User: Here is the target, the thiamine biosynthesis protein ThiS from Desulfosarcina: MVYLDDIAIAWQEGMTVADLLDDVAADYHYAVVKLDGRLVSRPHFASTPVTDGSRIVPLPMIAGG

And here is the starting binder, a nanobody: QVQLVESGGGLVQAGGSLRLSCAASGSIPSILIYGWYRQAPGKQRDFLAVITSKGRTHYADSVKGRFTISRDNAKNTAYLQMNSLKVEDTAVYYCAALVGIATFDKYWGQGTQVTVSS

Structure prediction before any mutation:
Amino acid sequence: MVYLDDIAIAWQEGMTVADLLDDVAADYHYAVVKLDGRLVSRPHFASTPVTDGSRIVPLPMIAGG
Amino acid sequence: QVQLVESGGGLVQAGGSLRLSCAASGSIPSILIYGWYRQAPGKQRDFLAVITSKGRTHYADSVKGRFTISRDNAKNTAYLQMNSLKVEDTAVYYCAALVGIATFDKYWGQGTQVTVSS
Repeated sequence: MVYLDDIAIAWQEGMTVADLLDDVAADYHYAVVKLDGRLVSRPHFASTPVTDGSRIVPLPMIAGG
Repeated sequence: QVQLVESGGGLVQAGGSLRLSCAASGSIPSILIYGWYRQAPGKQRDFLAVITSKGRTHYADSVKGRFTISRDNAKNTAYLQMNSLKVEDTAVYYCAALVGIATFDKYWGQGTQVTVSS
């Protein structure tokens, strides 16, 4: 299982952050996600694997202030 | 602002079937994931099923083969077909939706009671 916030979806071996977001959020732009407590920026989504039991959330848009 | 309204719950005999609906309304750009959960008295809310925008599904082992989640994106509605119901399926059933624009925003319905009698 992979957890989007606290919602679980199926995990597949070899799944990347890009694959996951393509499955669930193809029409949306996310600049940064938090994957198991670490930050992953969009240029690295396709090269960042998601493991079984991973938790991922997008970060809010970073704004000055 | 997304509002979720469940319907289709009620009293059913063991072995019977029910179909729950979860209608989403309001300012809905796109719903990424619908999920169904249930909570029996005195227990924590349990995951049952989830369906992604591309139709990928996952089920809890306790309901796999008996329950089927589906969605109609044109109607912004999700469904839970529940077959071969057992007394232990008695619970309040909740729909959840994950909506994502800049962040993941999760919404819950108010719940619908399902009671399975022997």

Where do they meet?

Reply: All structures here are predicted, and every statement about binding is inferred from them, with nothing measured. Numbering is sequential along each chain, not by an antibody scheme. The binder's CDR1 and CDR3 loops cover a hydrophobic patch that includes target Leu4, Ile7, Val24, Tyr28 and Pro58, while CDR2 faces the acidic target residues Asp22 and Asp23. This design is the first baseline, the running best against which each variant is compared.

User: What does p.Phe104Asn do in the binder's CDR3?

Reply: Phe104 rests against target Leu4, Tyr30, Val57 and Pro58. The variant comes out behind in the prediction, with no reliable placement on the target. A small polar amide probably fills this greasy pocket poorly.

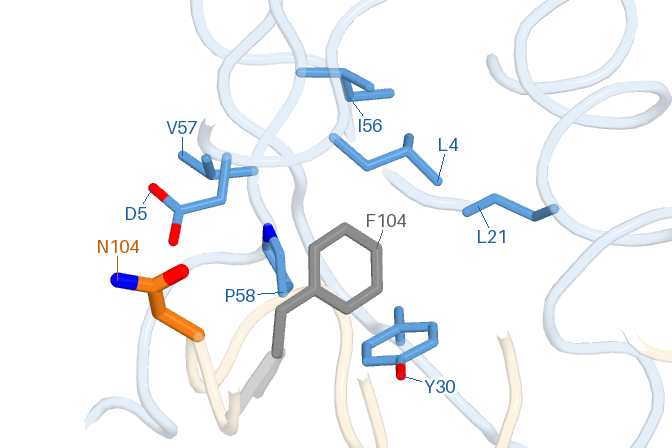
p.Phe104Asn is overlaid on the baseline pose near target Leu4, Tyr30 and Pro58, with the old side chain gray, the new one orange and target residues blue. Dashes in these pictures mark polar contacts in a single prediction; a bond that most other predictions lack is treated as absent in the text.

User: How about p.Ser53Arg with p.Gly100Lys?

Reply: Ser53 hydrogen-bonds to the backbone of target Asp23, and Gly100 grazes target Tyr28 and Tyr30. Computed binding goes down, and the pose becomes uncertain. Either long side chain might crowd the interface.

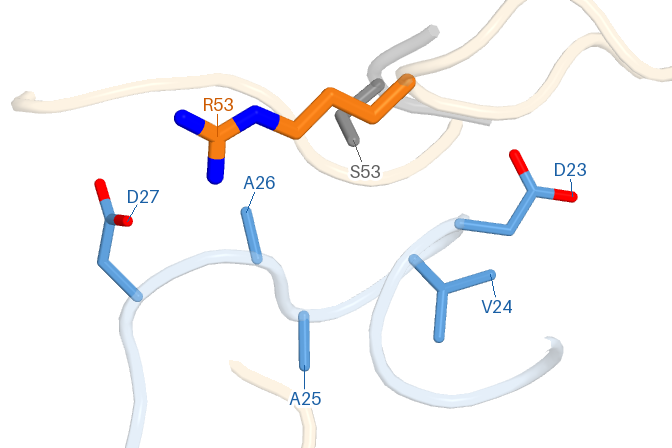
p.Ser53Arg is shown beside target Asp23 through Asp27.

User: And p.Ser53Thr with p.Ile101Leu?

Reply: Ser53 has that bond to target Asp23, while Ile101 leans on target Tyr28. Computed binding is about unchanged, so the baseline stays. Thr53 bonds to the backbone of target Val24 instead, and the backbone of Leu101 to target Tyr30, apparently an even trade.

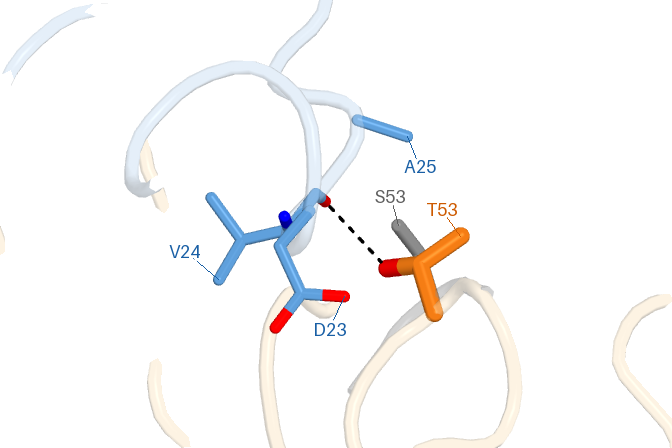
p.Ser53Thr is shown near target Asp23, Val24 and Ala25.

User: What about p.Arg56Thr plus p.Gly100Ser?

Reply: Arg56 touches target Gln12 and forms a salt bridge with target Asp23; Gly100 makes little contact. The pair is computed to be unfavorable, leaving no dependable pose. Losing the charge pair is a plausible cause, though neither mutation is isolated.

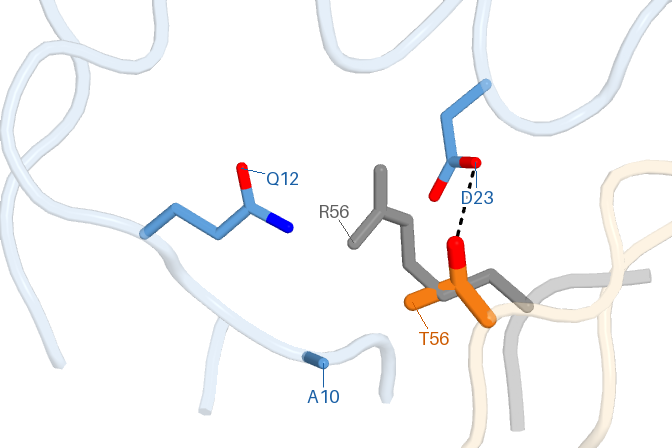
p.Arg56Thr is shown with target Ala10, Gln12 and Asp23.

User: What follows from p.Thr52Ser and p.Phe104Val?

Reply: Thr52 hydrogen-bonds to target Asp23 and touches target Val24, and Phe104 occupies the pocket by target Leu4. This variant falls behind in the prediction and has no settled pose. Both side chains shrink, which may leave gaps.

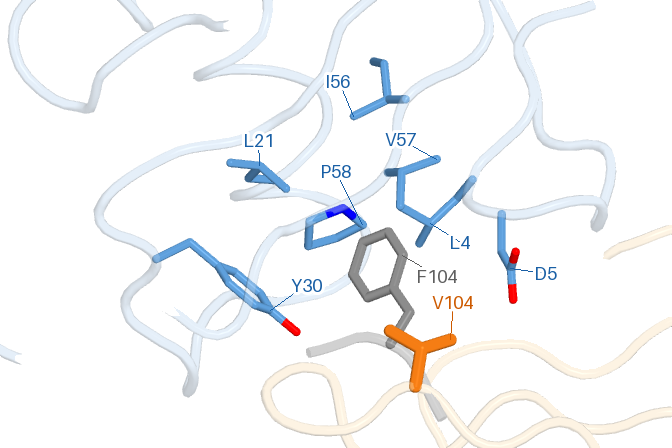
p.Phe104Val is shown among target Leu4, Tyr30, Val57 and Pro58.

User: And p.Ser53Gly with p.Phe104Trp?

Reply: These replace the serine bonded to target Asp23 and the same pocket phenylalanine. Computed binding goes up, and both mutations enter the baseline. Gly53 makes little contact, but Trp104 keeps the old partners, reaches target Leu21 and Ile56, and hydrogen-bonds to target Tyr30. The larger indole probably fills the pocket better, although the credit belongs to the pair.

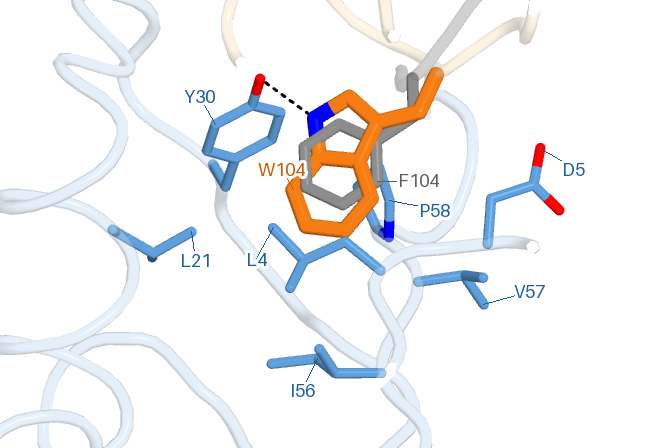
p.Phe104Trp is shown among target Leu4, Leu21, Tyr30 and Ile56.

User: What does p.His58Ser do?

Reply: Binder His58 lies against target Met1 and Ala10. The mutation is computed to be unfavorable. Ser58 keeps both contacts and bonds to the Ala10 backbone, but binder Ile33 and Val50 lose target Ile9. That lost packing may outweigh the new polar contacts.

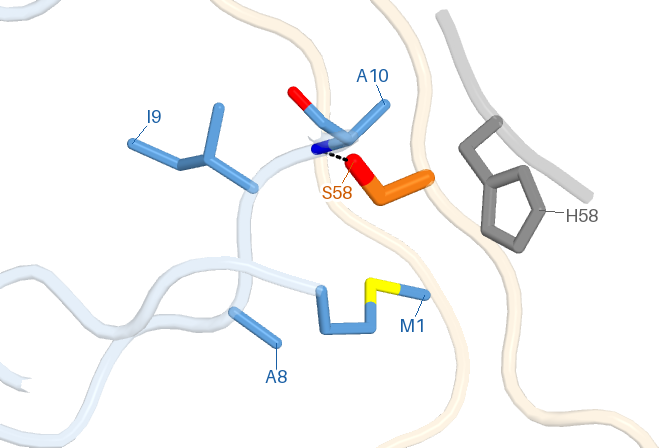
p.His58Ser is shown near target Met1, Ile9 and Ala10.

User: How do p.Thr52Asp, p.Lys54Ala and p.Leu98Met fare together?

Reply: Thr52 hydrogen-bonds to target Asp23, Lys54 forms a salt bridge with target Asp22, and Leu98 touches target Leu4. The variant comes out far behind in the prediction, without a trustworthy pose. Adding an acid and removing a base beside two target aspartates probably creates repulsion.

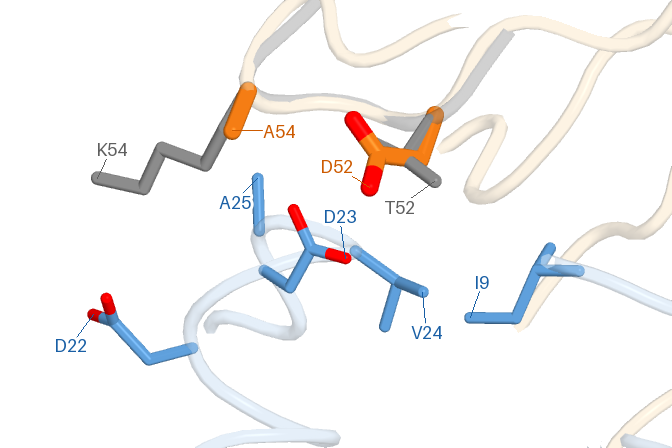
p.Thr52Asp and p.Lys54Ala are overlaid on the baseline pose near target Asp22 and Asp23.

User: What about p.Ile33Val, p.Lys54Arg and p.Asp105His?

Reply: Ile33 contacts target Leu4, Ile7, Ile9 and Val24, Lys54 pairs with target Asp22, and Asp105 only brushes target Asp5. The trio comes out ahead in the prediction and is carried forward. Val33 gives up target Leu4, while Arg54 keeps the salt bridge and adds a bond to the Asp22 backbone. Binder Gly53 gains a backbone bond to target Asp23. His105 still hardly touches, but removes a negative charge near target Asp5. Any of the three could contribute.

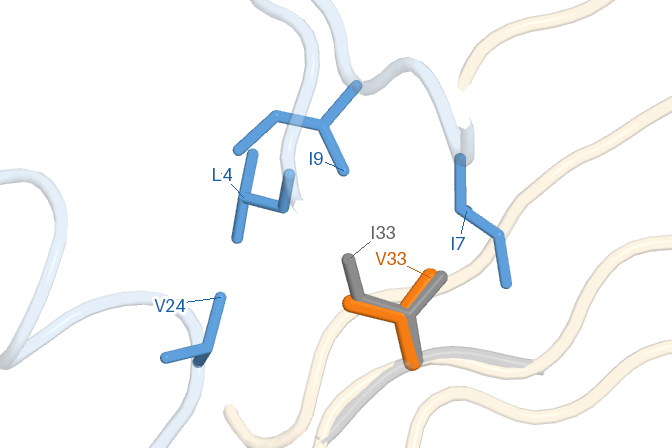
p.Ile33Val is shown with target Leu4, Ile7, Ile9 and Val24.

User: And p.Arg54Tyr alone?

Reply: Arg54 holds target Asp22 and Asp23 through a salt bridge and hydrogen bonds. Computed binding goes down sharply. Tyr54 merely rests on target Asp22 and Ala26, suggesting that a neutral ring cannot replace those polar links.

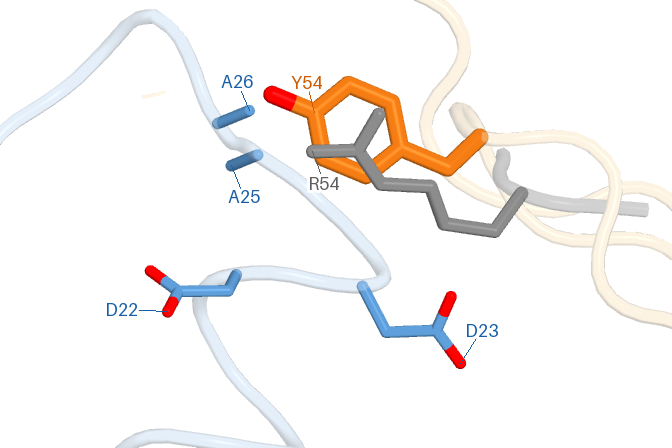
p.Arg54Tyr is shown beside target Asp22, Asp23 and Ala26.

User: What happens with p.Leu32Phe, p.Gly53Ser and p.Ile101Asp?

Reply: Leu32 touches target Val24 and Ala26, Gly53 bonds to the target Asp23 backbone, and Ile101 contacts target Tyr28 and Tyr30. The combination is computed to be unfavorable. Phe32 meets target Val24, Ala25 and Tyr28, Ser53 bonds to the target backbone, and Asp101 keeps its predecessor's partners. These contacts don't explain the decline.

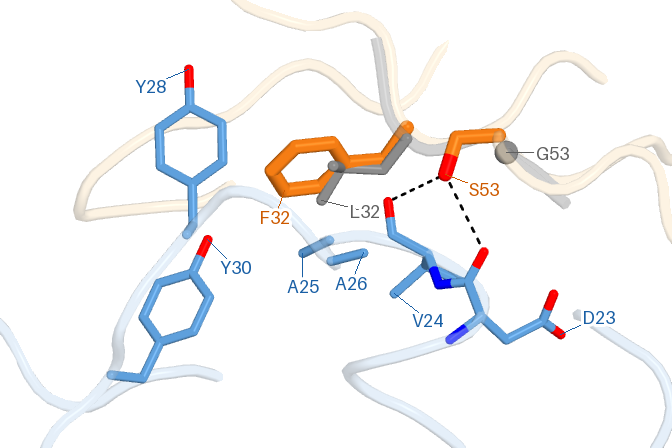
p.Leu32Phe and p.Gly53Ser are shown near target Asp23, Val24 and Tyr28.

User: How about p.Val33Leu?

Reply: Val33 sits against target Ile7, Ile9 and Val24. In the prediction, the variant lands far behind. Leu33 adds target Leu4, yet binder Gly53 loses its backbone bond to target Asp23. Leucine branches farther out than valine or isoleucine, and may nudge CDR2 out of place.

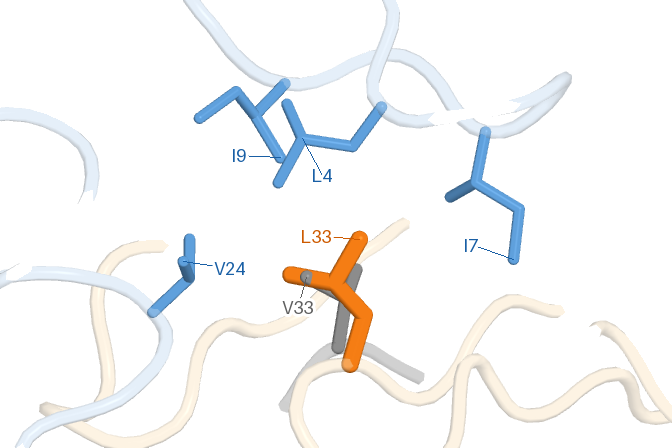
p.Val33Leu is shown among target Leu4, Ile7, Ile9 and Val24.

User: And p.Lys106Ser?

Reply: In this baseline, Lys106 touches only target Ile7. The mutation is computed to be favorable and joins the baseline. Ser106 hydrogen-bonds to target Asp5 and Asp6, while binder Ser30 gains a bond to target Tyr28 and binder Tyr37 one to the target Ala8 backbone. A short hydroxyl side chain seems to let this loop nestle closer.

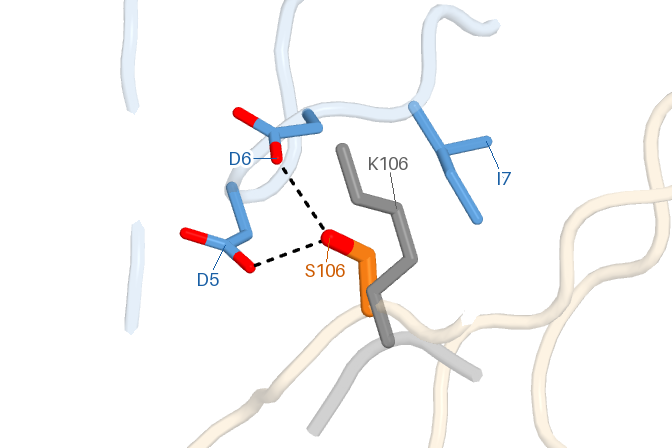
p.Lys106Ser is shown beside target Asp5, Asp6 and Ile7.

User: What do p.Leu32Lys, p.Val33Pro and p.Gly100Arg do?

Reply: Leu32 covers target Val24, Ala25 and Tyr28, Val33 contacts target Ile9 and Val24, and Gly100 skims the target tyrosines. Computed binding goes down steeply, and no reliable pose emerges. Charge on a hydrophobic patch, a proline distorting CDR1, or arginine's bulk could each be responsible.

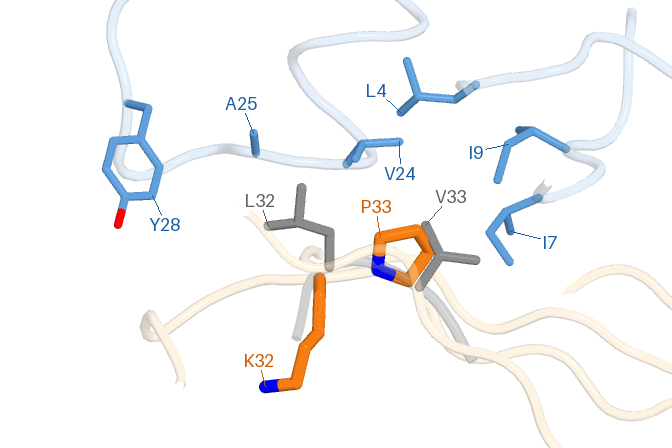
p.Val33Pro and p.Leu32Lys are shown near target Ile9, Val24 and Tyr28.

User: What about p.His58Ser combined with p.Gly100Glu?

Reply: His58 touches target Met1 and Ala10, and Gly100 lies just off target Tyr28 and Tyr30. The variant comes out about level in the prediction and is not kept. Ser58 nearly loses contact, while Glu100 hydrogen-bonds to target Tyr30. Binder Ser30 and Leu32 let go of target Tyr28, so gains and losses may cancel.

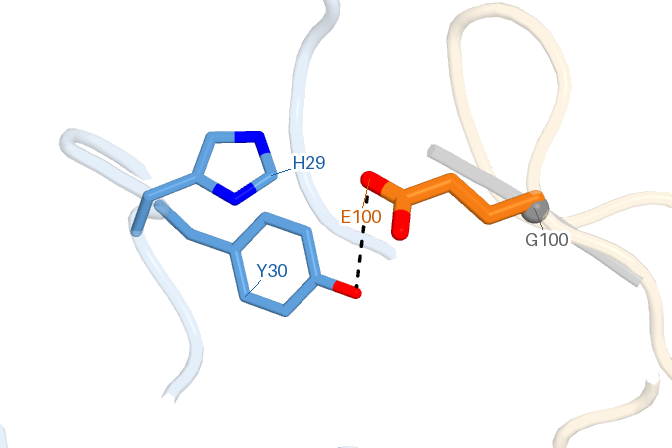
p.Gly100Glu is shown beside target His29 and Tyr30.

User: And p.Gly100Glu with p.Ala102Asp?

Reply: Gly100 has little contact, and Ala102 rests on target Pro60. The pair is computed to be roughly neutral, so the baseline stands. Asp102 still meets target Pro60, and Glu100 again bonds to target Tyr30 as the same Tyr28 contacts vanish, apparently another even exchange.

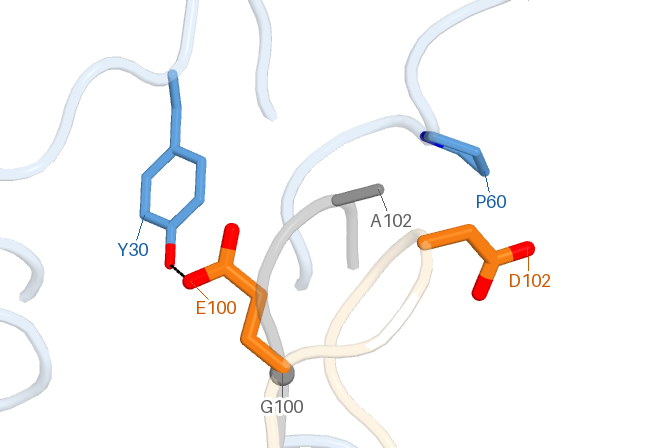
p.Ala102Asp and p.Gly100Glu are shown with target Tyr30 and Pro60.

User: How do p.Arg54Ile, p.Arg56Lys and p.Ala97Phe fare?

Reply: Arg54 and Arg56 form salt bridges with target Asp22 and Asp23, respectively, while Ala97 grazes target Ile7. The set is computed to be strongly unfavorable. Lys56 keeps its bridge and Phe97 scarcely touches, but Ile54 loses target Asp22, and binder Thr52 loses its bond to target Asp23. Given the tyrosine result, position 54 is the likeliest cause.

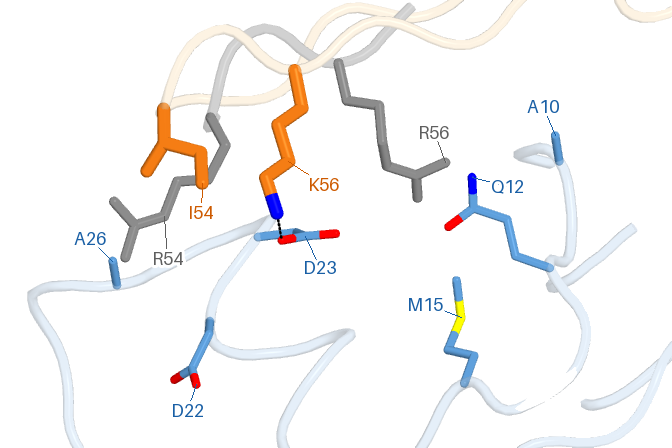
p.Arg54Ile and p.Arg56Lys are shown near target Asp22 and Asp23.

User: What about p.Gly53Arg, p.Arg54Asp and p.Thr103Phe?

Reply: Gly53 and Arg54 bond to the target Asp23 backbone, Arg54 also pairs with target Asp22, and Thr103 bonds to the target Pro58 backbone. Computed binding goes down by a wide margin. Arg53 finds a salt bridge with target Asp27, but Asp54 makes no stable contact and Phe103 touches only target Pro60. Repulsion between binder Asp54 and the target aspartates probably contributes.

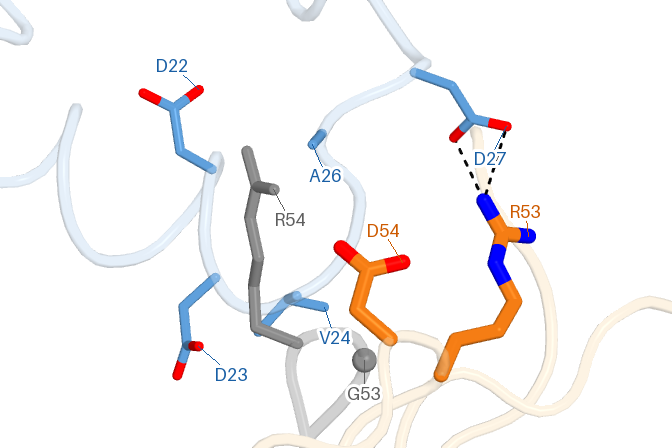
p.Arg54Asp and p.Gly53Arg are shown near target Asp22, Asp23 and Asp27.

User: Which design is best overall?

Reply: It carries p.Ile33Val, p.Ser53Gly, p.Lys54Arg, p.Phe104Trp, p.Asp105His and p.Lys106Ser, and comes out far ahead of the start in the prediction, with a confidently modelled interface.

Its sequence is: QVQLVESGGGLVQAGGSLRLSCAASGSIPSILVYGWYRQAPGKQRDFLAVITGRGRTHYADSVKGRFTISRDNAKNTAYLQMNSLKVEDTAVYYCAALVGIATWHSYWGQGTQVTVSS

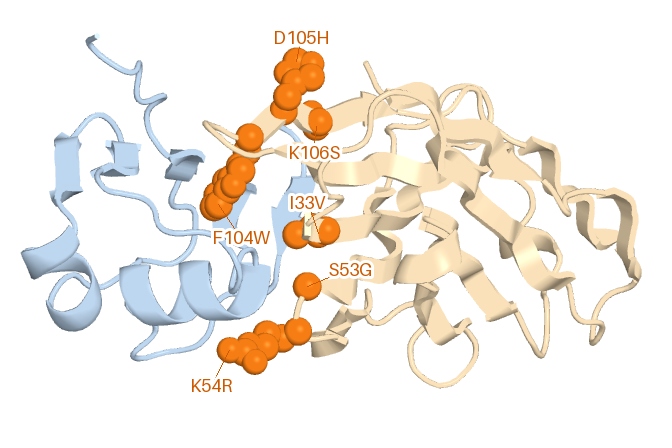
The whole final complex is shown with the target pale blue, the binder pale orange and the side chains that differ from the start as orange spheres.

User: What does this target want from a binder?

Reply: The predictions favor a large aromatic at binder position 104, with tryptophan reaching toward target Leu4, Leu21 and Ile56, and a compact, beta-branched hydrophobe at 33. They favor positive side chains at binder 54 and 56 against target Asp22 and Asp23, supported by Thr52 and a small residue at 53. At binder 106, they favor serine bonding to target Asp5 and Asp6.

They disfavor small side chains at binder 104, leucine at 33, and neutral or acidic replacements at 54, though several of these preferences rest on combined mutations. Extra contacts alone do not ensure better predicted binding, especially when existing ones are displaced.